# A nanobody against a PadR family regulator

The target is a PadR family transcriptional regulator from Pseudomonadota, possibly just one domain of it. Its site is mostly helical, with a hydrophobic patch beside a stretch of charged side chains.

Target sequence: MDYSVDADMSPPLIECLGGVETVGDALSLIAACGEHDTDRVLLQASALPPSFFELSTGFAGEFIQKLVNYRLRVAGVFPPDRAYPERFREYLLEARRGPQFRAFVQRPDALVWLGSV

Starting nanobody (VHH): QVQLVESGGGSVQPGESLRLSCQASGRDSDLNAMAWYRQAPGKQRELVARILRDGTAKYGDSAWGRFTISRDNTRNTVYLQMTSLNVEDTAVYYCNGDRFTGSFFFGIEEYWGRGTQVTVSS

Predicted complex (target, then binder):
């Protein structure tokens, strides 16, 4: 699991940069949040395995559900110029709302949402 | 439960035009994608056109250049404008739609209409 901590944000930010291979790797992010006293997580698209982007595998749903079960606020950053499976691109048009998980195309917008109360 | 209701089918002569409509109604009828499929006698059902909420459209081989899909998101309605119709376009035309479901929208549910007959004959 590869993540960074931005302790200058309030609350601090855990940014997942790599090493997600299984749904169980959500526990590593949960542990990092506990260690750094935060509930704010940003997921980079490059950190997520191909199965996350293939919605029919169920990986994304299970992975995000585990994070949210521990009361984390989770943003995913999915740049528009990266190739995604067609169904995932359709998903990105829909996943702009929600109090627990949201998808963004640009990191600054995700940071604004993660920093809000 | 989303319900899809097609209208606008009928009989026309070769070269004429028709406009099909399909309205989605019911709980959660604000669909991700809406589409038209068709099934001619003795053939498999085929995609005619599919349109996303943002207006992005994709066409099957049989429709390219002659048919136009559009949608009105405020009325949850999809349209198929068919021009230059020929006898090979005779089929039942089915409305189709899907939506993302579940707490985080990673699930998918698909819905079908009952179909509307289009008959092209001289």

All structures and binding effects here are computed, not measured. Numbering is sequential along each chain and follows no antibody scheme.

At the start, the binder's CDR3 lays Phe104 and Phe106 on the patch around target Ile64, Tyr91 and Phe101. From CDR2, Arg50, Arg53 and Lys58 form salt bridges with target Glu90, Glu94 and Glu86, respectively. Each variant is made from the running best and compared with it.

## CDR3 and CDR2 across the helical face

The first variant is S103P/F106L. Binder Ser103 has no steady contact, while Phe106 rests against target Leu55, Ala60, Gly61, Ile64, Tyr91 and Phe101. Predicted affinity is far higher, and this becomes the running best.

Leu106 keeps all those partners except Leu55, and Pro103 settles on target Gly61. Binder Phe100 also reaches target Leu55, Ile108 meets target Ser56, and Glu110 pairs with target Arg87. Proline may stiffen the loop while leucine fits the patch more easily, but this variant cannot separate their effects.

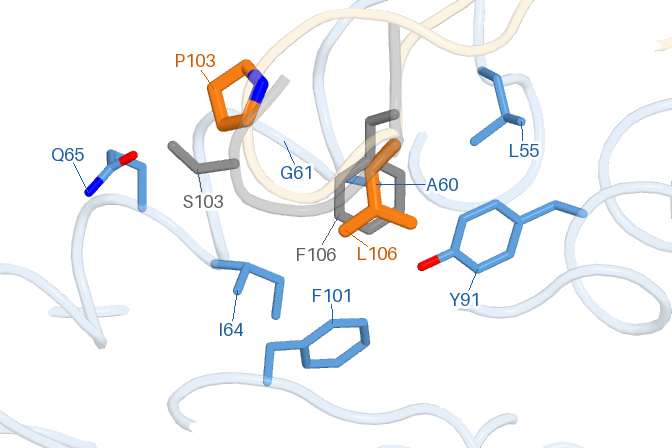
S103P/F106L, with old side chains in gray, new ones in orange, and target residues including Gly61, Ile64 and Tyr91 in blue. In every panel, a dashed line is a polar contact in that particular model; the text follows the consensus of the predictions, so the two can differ.

L52Y/F104D edits both loops. Binder Leu52 touches target Glu90, and Phe104 lies against target Ile64, Gln65, Val68, Gln100 and Phe101. Predicted binding is far weaker, so neither edit is kept. Tyr52 hydrogen-bonds to target Glu86 and Glu90, but Asp104 retains only target Phe101 and a backbone hydrogen bond to Tyr91. A carboxylate in hydrophobic surroundings is the likely cost, though the tyrosine may contribute.

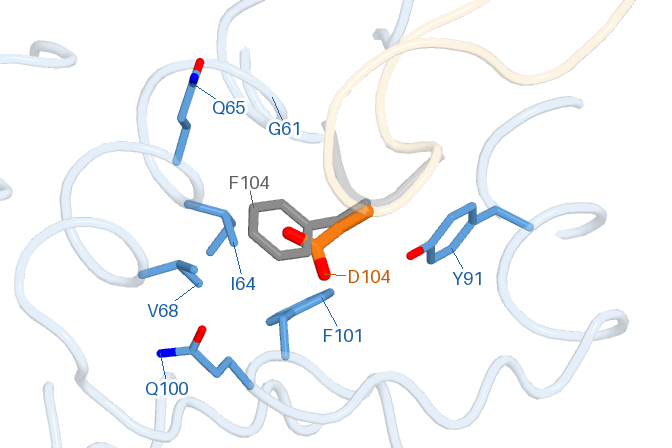
F104D among target Ile64, Gln65, Val68, Tyr91 and Phe101.

G107I adds a side chain where the binder's glycine only grazes target Leu55. Predicted affinity is lower, and glycine stays. Ile107 finds no steady partner, and its neighbor Ile108 loses target Ser56. A branched residue perhaps disturbs a backbone shape that glycine allows.

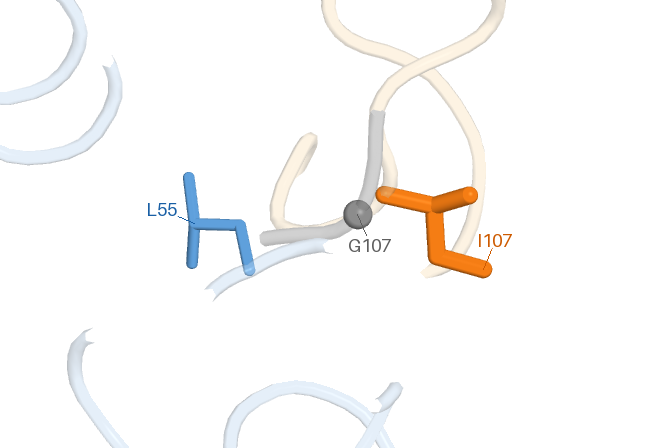
G107I beside target Leu55.

R50S/L106R replaces binder Arg50, which pairs with target Glu90 close to Arg87, and binder Leu106, which sits in the hydrophobic patch. The result is far weaker predicted binding, and the running best stands. The variant cannot be placed reliably on the target, so its contacts are unknown. Removing a salt bridge and pushing a charge into the patch could both hurt.

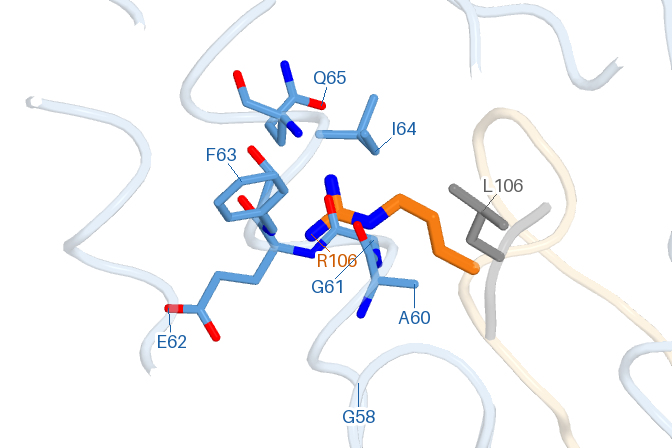
L106R, with the variant laid onto the earlier design's pose, near target Ala60, Gly61 and Ile64.

L52V/L106V shortens two binder leucines, one against target Glu90 and the other in the patch. Predicted affinity is much lower, and both leucines remain. Val52 still touches Glu90, whereas Val106 holds only target Gly61 and Tyr91. Among other shifts, binder Phe100 loses target Leu55 and binder Phe104 loses target Phe101. Valine is probably too short at 106, although that edit is not isolated.

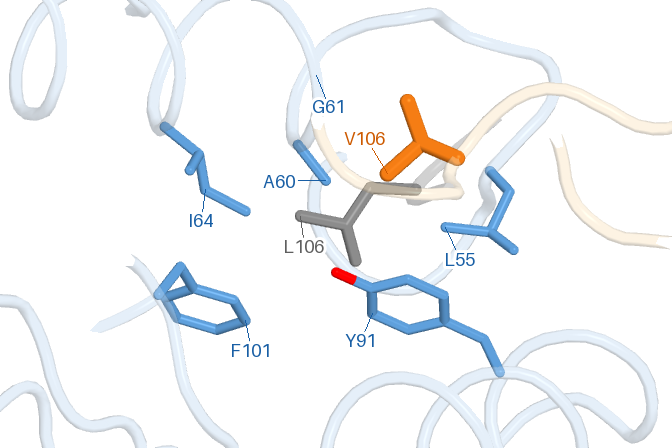
L106V with target Ala60, Gly61, Ile64, Tyr91 and Phe101.

F104D/I108Y changes the binder's ring on target Ile64 and Val68, along with Ile108, which contacts target Leu55, Ser56 and Arg87. Predicted binding is much weaker, and the pair is dropped. Asp104 moves toward target Pro99 and hydrogen-bonds to the backbone of target Gln100 and Phe101, while Tyr108 bonds to target Arg87. Binder Leu106 loses target Ala60 and Tyr91. The new polar bonds apparently fail to repay the lost packing.

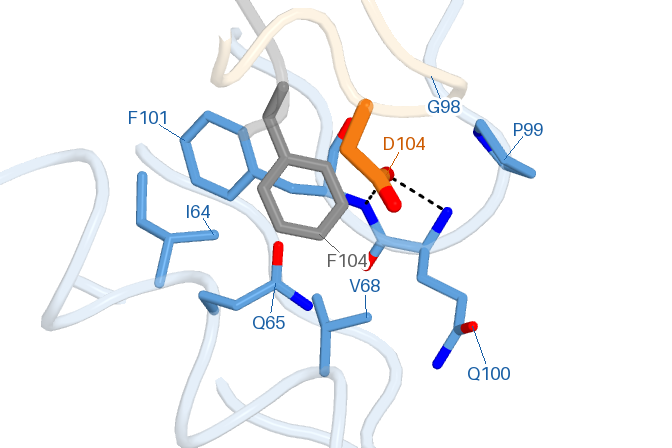
F104D with target Ile64, Val68, Pro99, Gln100 and Phe101.

I108E alters only the isoleucine spanning target Leu55, Ser56 and Arg87. With far lower predicted affinity, it is not carried forward. Glu108 forms a salt bridge with Arg87 but gives up the other partners, and binder Asn32 trades its hydrogen bond to target Glu90 for contact with Glu94. Nonpolar contact seems worth more here than an added charge pair.

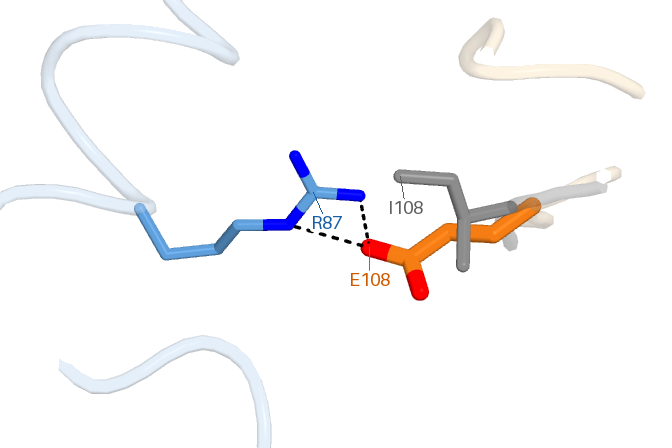
I108E beside target Arg87, with the old binder laid onto the new pose.

## The CDR3 tip and the edge of CDR1

F105G removes a binder ring that leans on target Arg96. Predicted binding is stronger, making this the running best. Gly105 only brushes target Tyr91 and Arg96, binder Phe100 picks up the Arg96 contact, and Asn32 loses its bond to target Glu90. Glycine may let the loop turn more comfortably between Phe104 and Leu106.

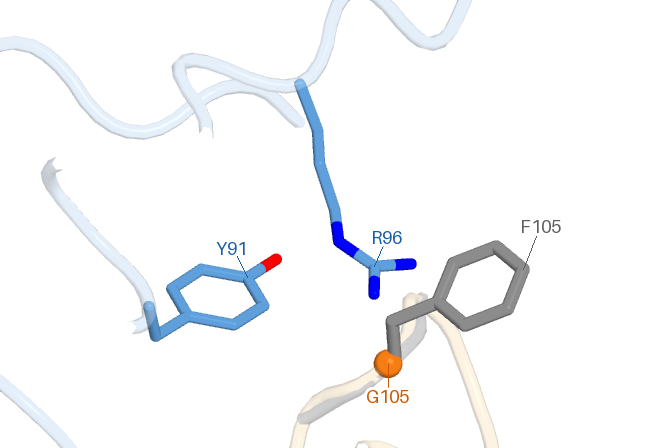
F105G near target Tyr91 and Arg96.

In CDR1, D28I replaces an aspartate with no lasting target contact. Predicted affinity is essentially unchanged, and the edit is left behind. Ile28 makes no steady contact either, which probably explains the indifference. Elsewhere, binder Asn32 regains target Glu90 and Phe100 lets go of target Arg96.

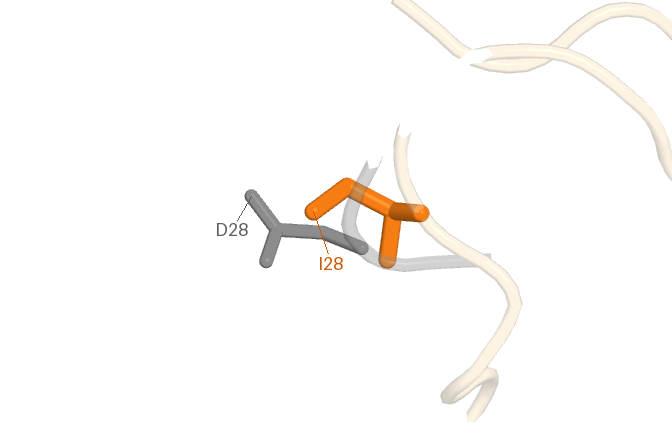
D28I, with no target residue close enough to be drawn.

F104P/G105F shifts the ring one position along the loop. Beforehand, binder Phe104 covers target Ile64, Gln65, Val68 and Phe101, and Gly105 skims target Tyr91 and Arg96. Predicted binding is far weaker, so the running best holds. Pro104 keeps the backbone bond to Tyr91 but loses Val68 and Phe101. Binder Phe105 lands on target Glu94, and Pro103 leaves target Gly61. Thinner coverage of the patch and an altered turn may both contribute.

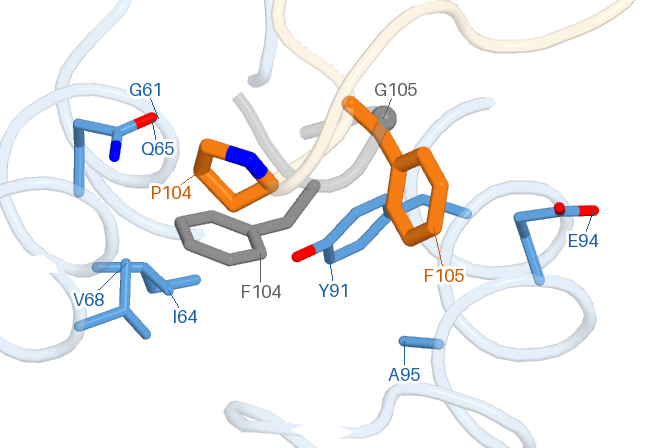
F104P/G105F with target Ile64, Gln65, Val68, Tyr91 and Glu94.

F104H exchanges the ring on target Ile64, Gln65, Val68 and Phe101 for a smaller, more polar one. There is little change in predicted affinity, and phenylalanine stays. His104 preserves those contacts and the backbone bond, and adds a hydrogen bond to Gln65. A flat ring appears to suffice, with the new bond perhaps offsetting reduced hydrophobicity.

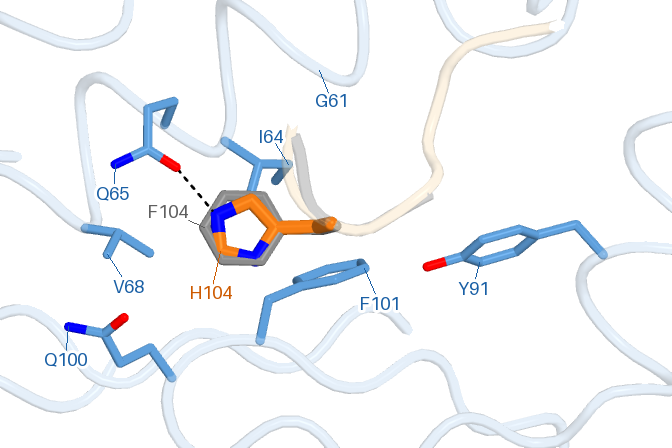
F104H among target Ile64, Gln65, Val68 and Phe101.

## The rim formed by CDR1 and CDR2

A33G/A57T changes two binder alanines: Ala33 lies just within reach of target Glu90, and Ala57 has no stable contact. Predicted affinity is higher, and both edits join the running best. Neither new residue steadily touches the target. Binder Asn32 recovers its bond to target Glu90, while Phe100 loses target Arg96. Target Arg87 loses its packing with binder Asp98 and its salt bridge with binder Glu110. These contacts do not explain the gain, and neither edit can take sole credit.

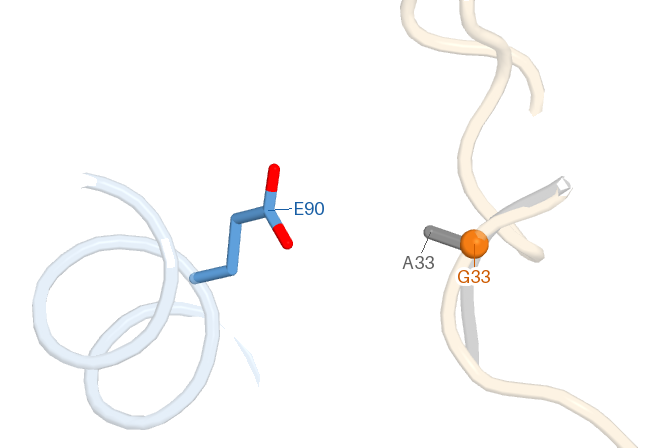
A33G near target Glu90.

## The hydrophobic patch

L106F restores the starting residue where leucine now contacts target Leu55, Ala60, Gly61, Ile64, Tyr91 and Phe101. Predicted binding is weaker, so leucine is retained. Phe106 reaches target Phe88 but loses Ile64, and binder Pro103 loses its contact with target Gln65. The bulkier ring probably seats the loop less well, suggesting that leucine contributed to the first variant's gain.

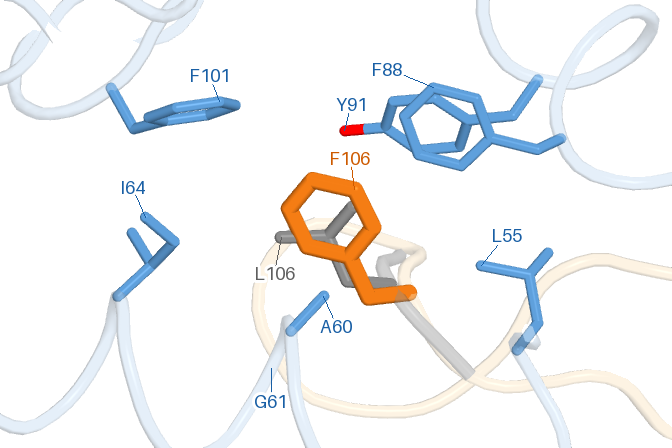
L106F with target Leu55, Ile64, Phe88, Tyr91 and Phe101.

F104Y adds a hydroxyl to the ring against target Ile64, Gln65, Val68 and Phe101. Predicted affinity stays about level, and the running best is unchanged. Tyr104 makes the same contacts, including the backbone bond to target Tyr91. As with histidine, the ring seems to be what matters.

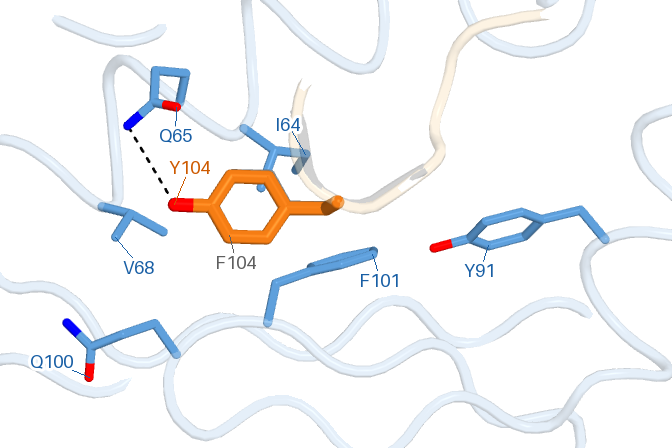
F104Y beside target Ile64, Gln65, Val68 and Tyr91.

T57A/L106F reverts binder Thr57, which has no steady partner, together with Leu106 in the patch. This variant has lower predicted affinity and is set aside. Ala57 stays clear of the target. Phe106 gains target Phe52 and Phe88 but loses Leu55 and Ile64, and binder Pro103 again leaves target Gln65. The resemblance to L106F alone suggests that phenylalanine accounts for the loss, leaving the role of Thr57 unresolved.

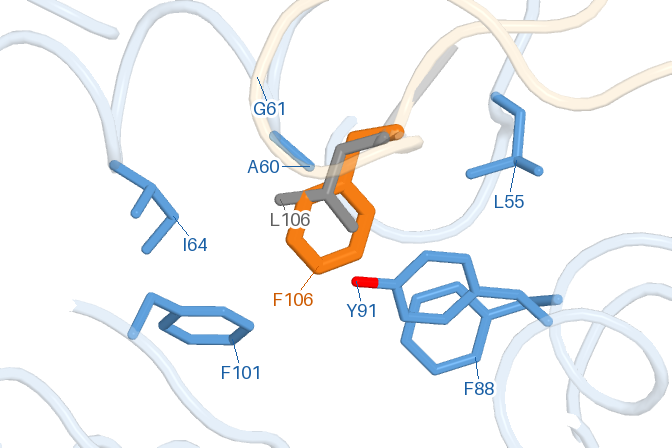
L106F among target Leu55, Ala60, Ile64, Phe88 and Tyr91.

## The charged stretch and adjoining loop

R50N replaces the binder arginine that bridges to target Glu90 while lying near the like charge of target Arg87. Predicted binding is far weaker, and arginine stays. Asn50 makes only glancing contact with target Glu86, Arg87 and Glu90. It is shorter and neutral, and losing the salt bridge apparently outweighs any relief from repulsion.

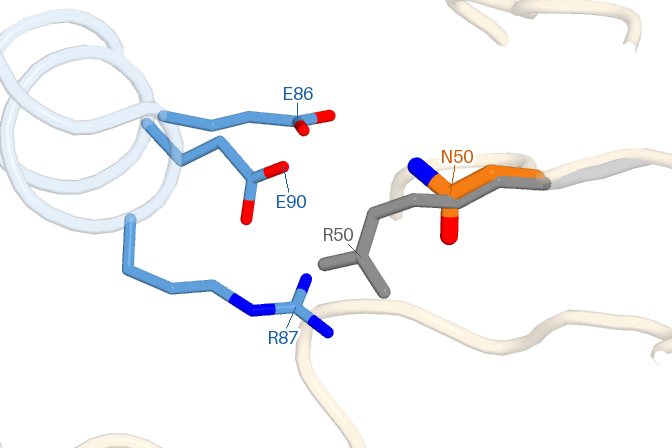
R50N facing target Glu86, Arg87 and Glu90.

G105F returns a ring to the binder position that lightly touches target Tyr91 and Arg96. Predicted affinity is lower, so glycine is kept. Phe105 leans on Arg96 again, and binder Arg50 gains contact with target Arg87. This agrees with F105G and suggests that loop shape counts for more here than added contact.

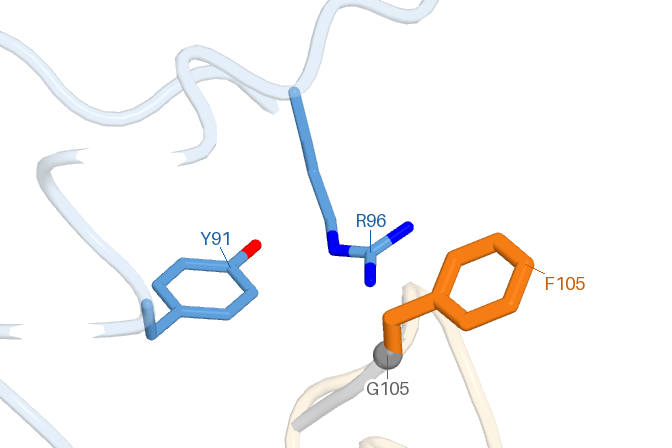
G105F beside target Tyr91 and Arg96.

## The whole interface

The best design overall comes from the A33G/A57T variant and carries A33G/A57T/S103P/F105G/F106L. Its predicted affinity is far higher than the starting design's, and its interface is modelled with confidence.

Final sequence: QVQLVESGGGSVQPGESLRLSCQASGRDSDLNGMAWYRQAPGKQRELVARILRDGTTKYGDSAWGRFTISRDNTRNTVYLQMTSLNVEDTAVYYCNGDRFTGPFGLGIEEYWGRGTQVTVSS

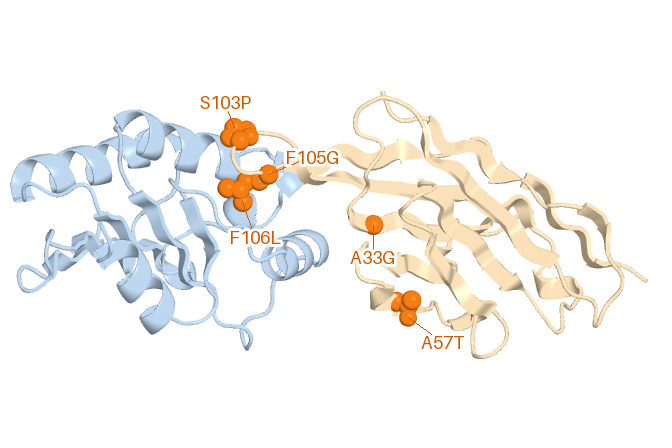
The final complex, with the target in pale blue, the binder in pale orange, and side chains that differ from the start as orange spheres.

The predictions favor a CDR3 that fits the target's hydrophobic patch closely. On the binder, that means a ring at 104, where phenylalanine, tyrosine and histidine fare alike, leucine at 106, and nonpolar isoleucine at 108. Glycine is preferred at 105 and 107, probably for the loop's shape. Pro103, Gly33 and Thr57 belong to favored pairs of edits, though their separate value is unknown.

Against the target's charged stretch, the predictions favor a long, positive side chain at binder position 50, paired with target Glu90. Binder Asn32, Leu52 and Phe100 also meet that glutamate, while binder Lys58 and Asp98 pair with target Glu86 and Arg87, although none of these is edited alone. The predictions argue against glutamate at 108 and bulk at 105 or 107. From combined edits, and so less firmly, they also disfavor aspartate or proline at 104 and arginine or valine at 106.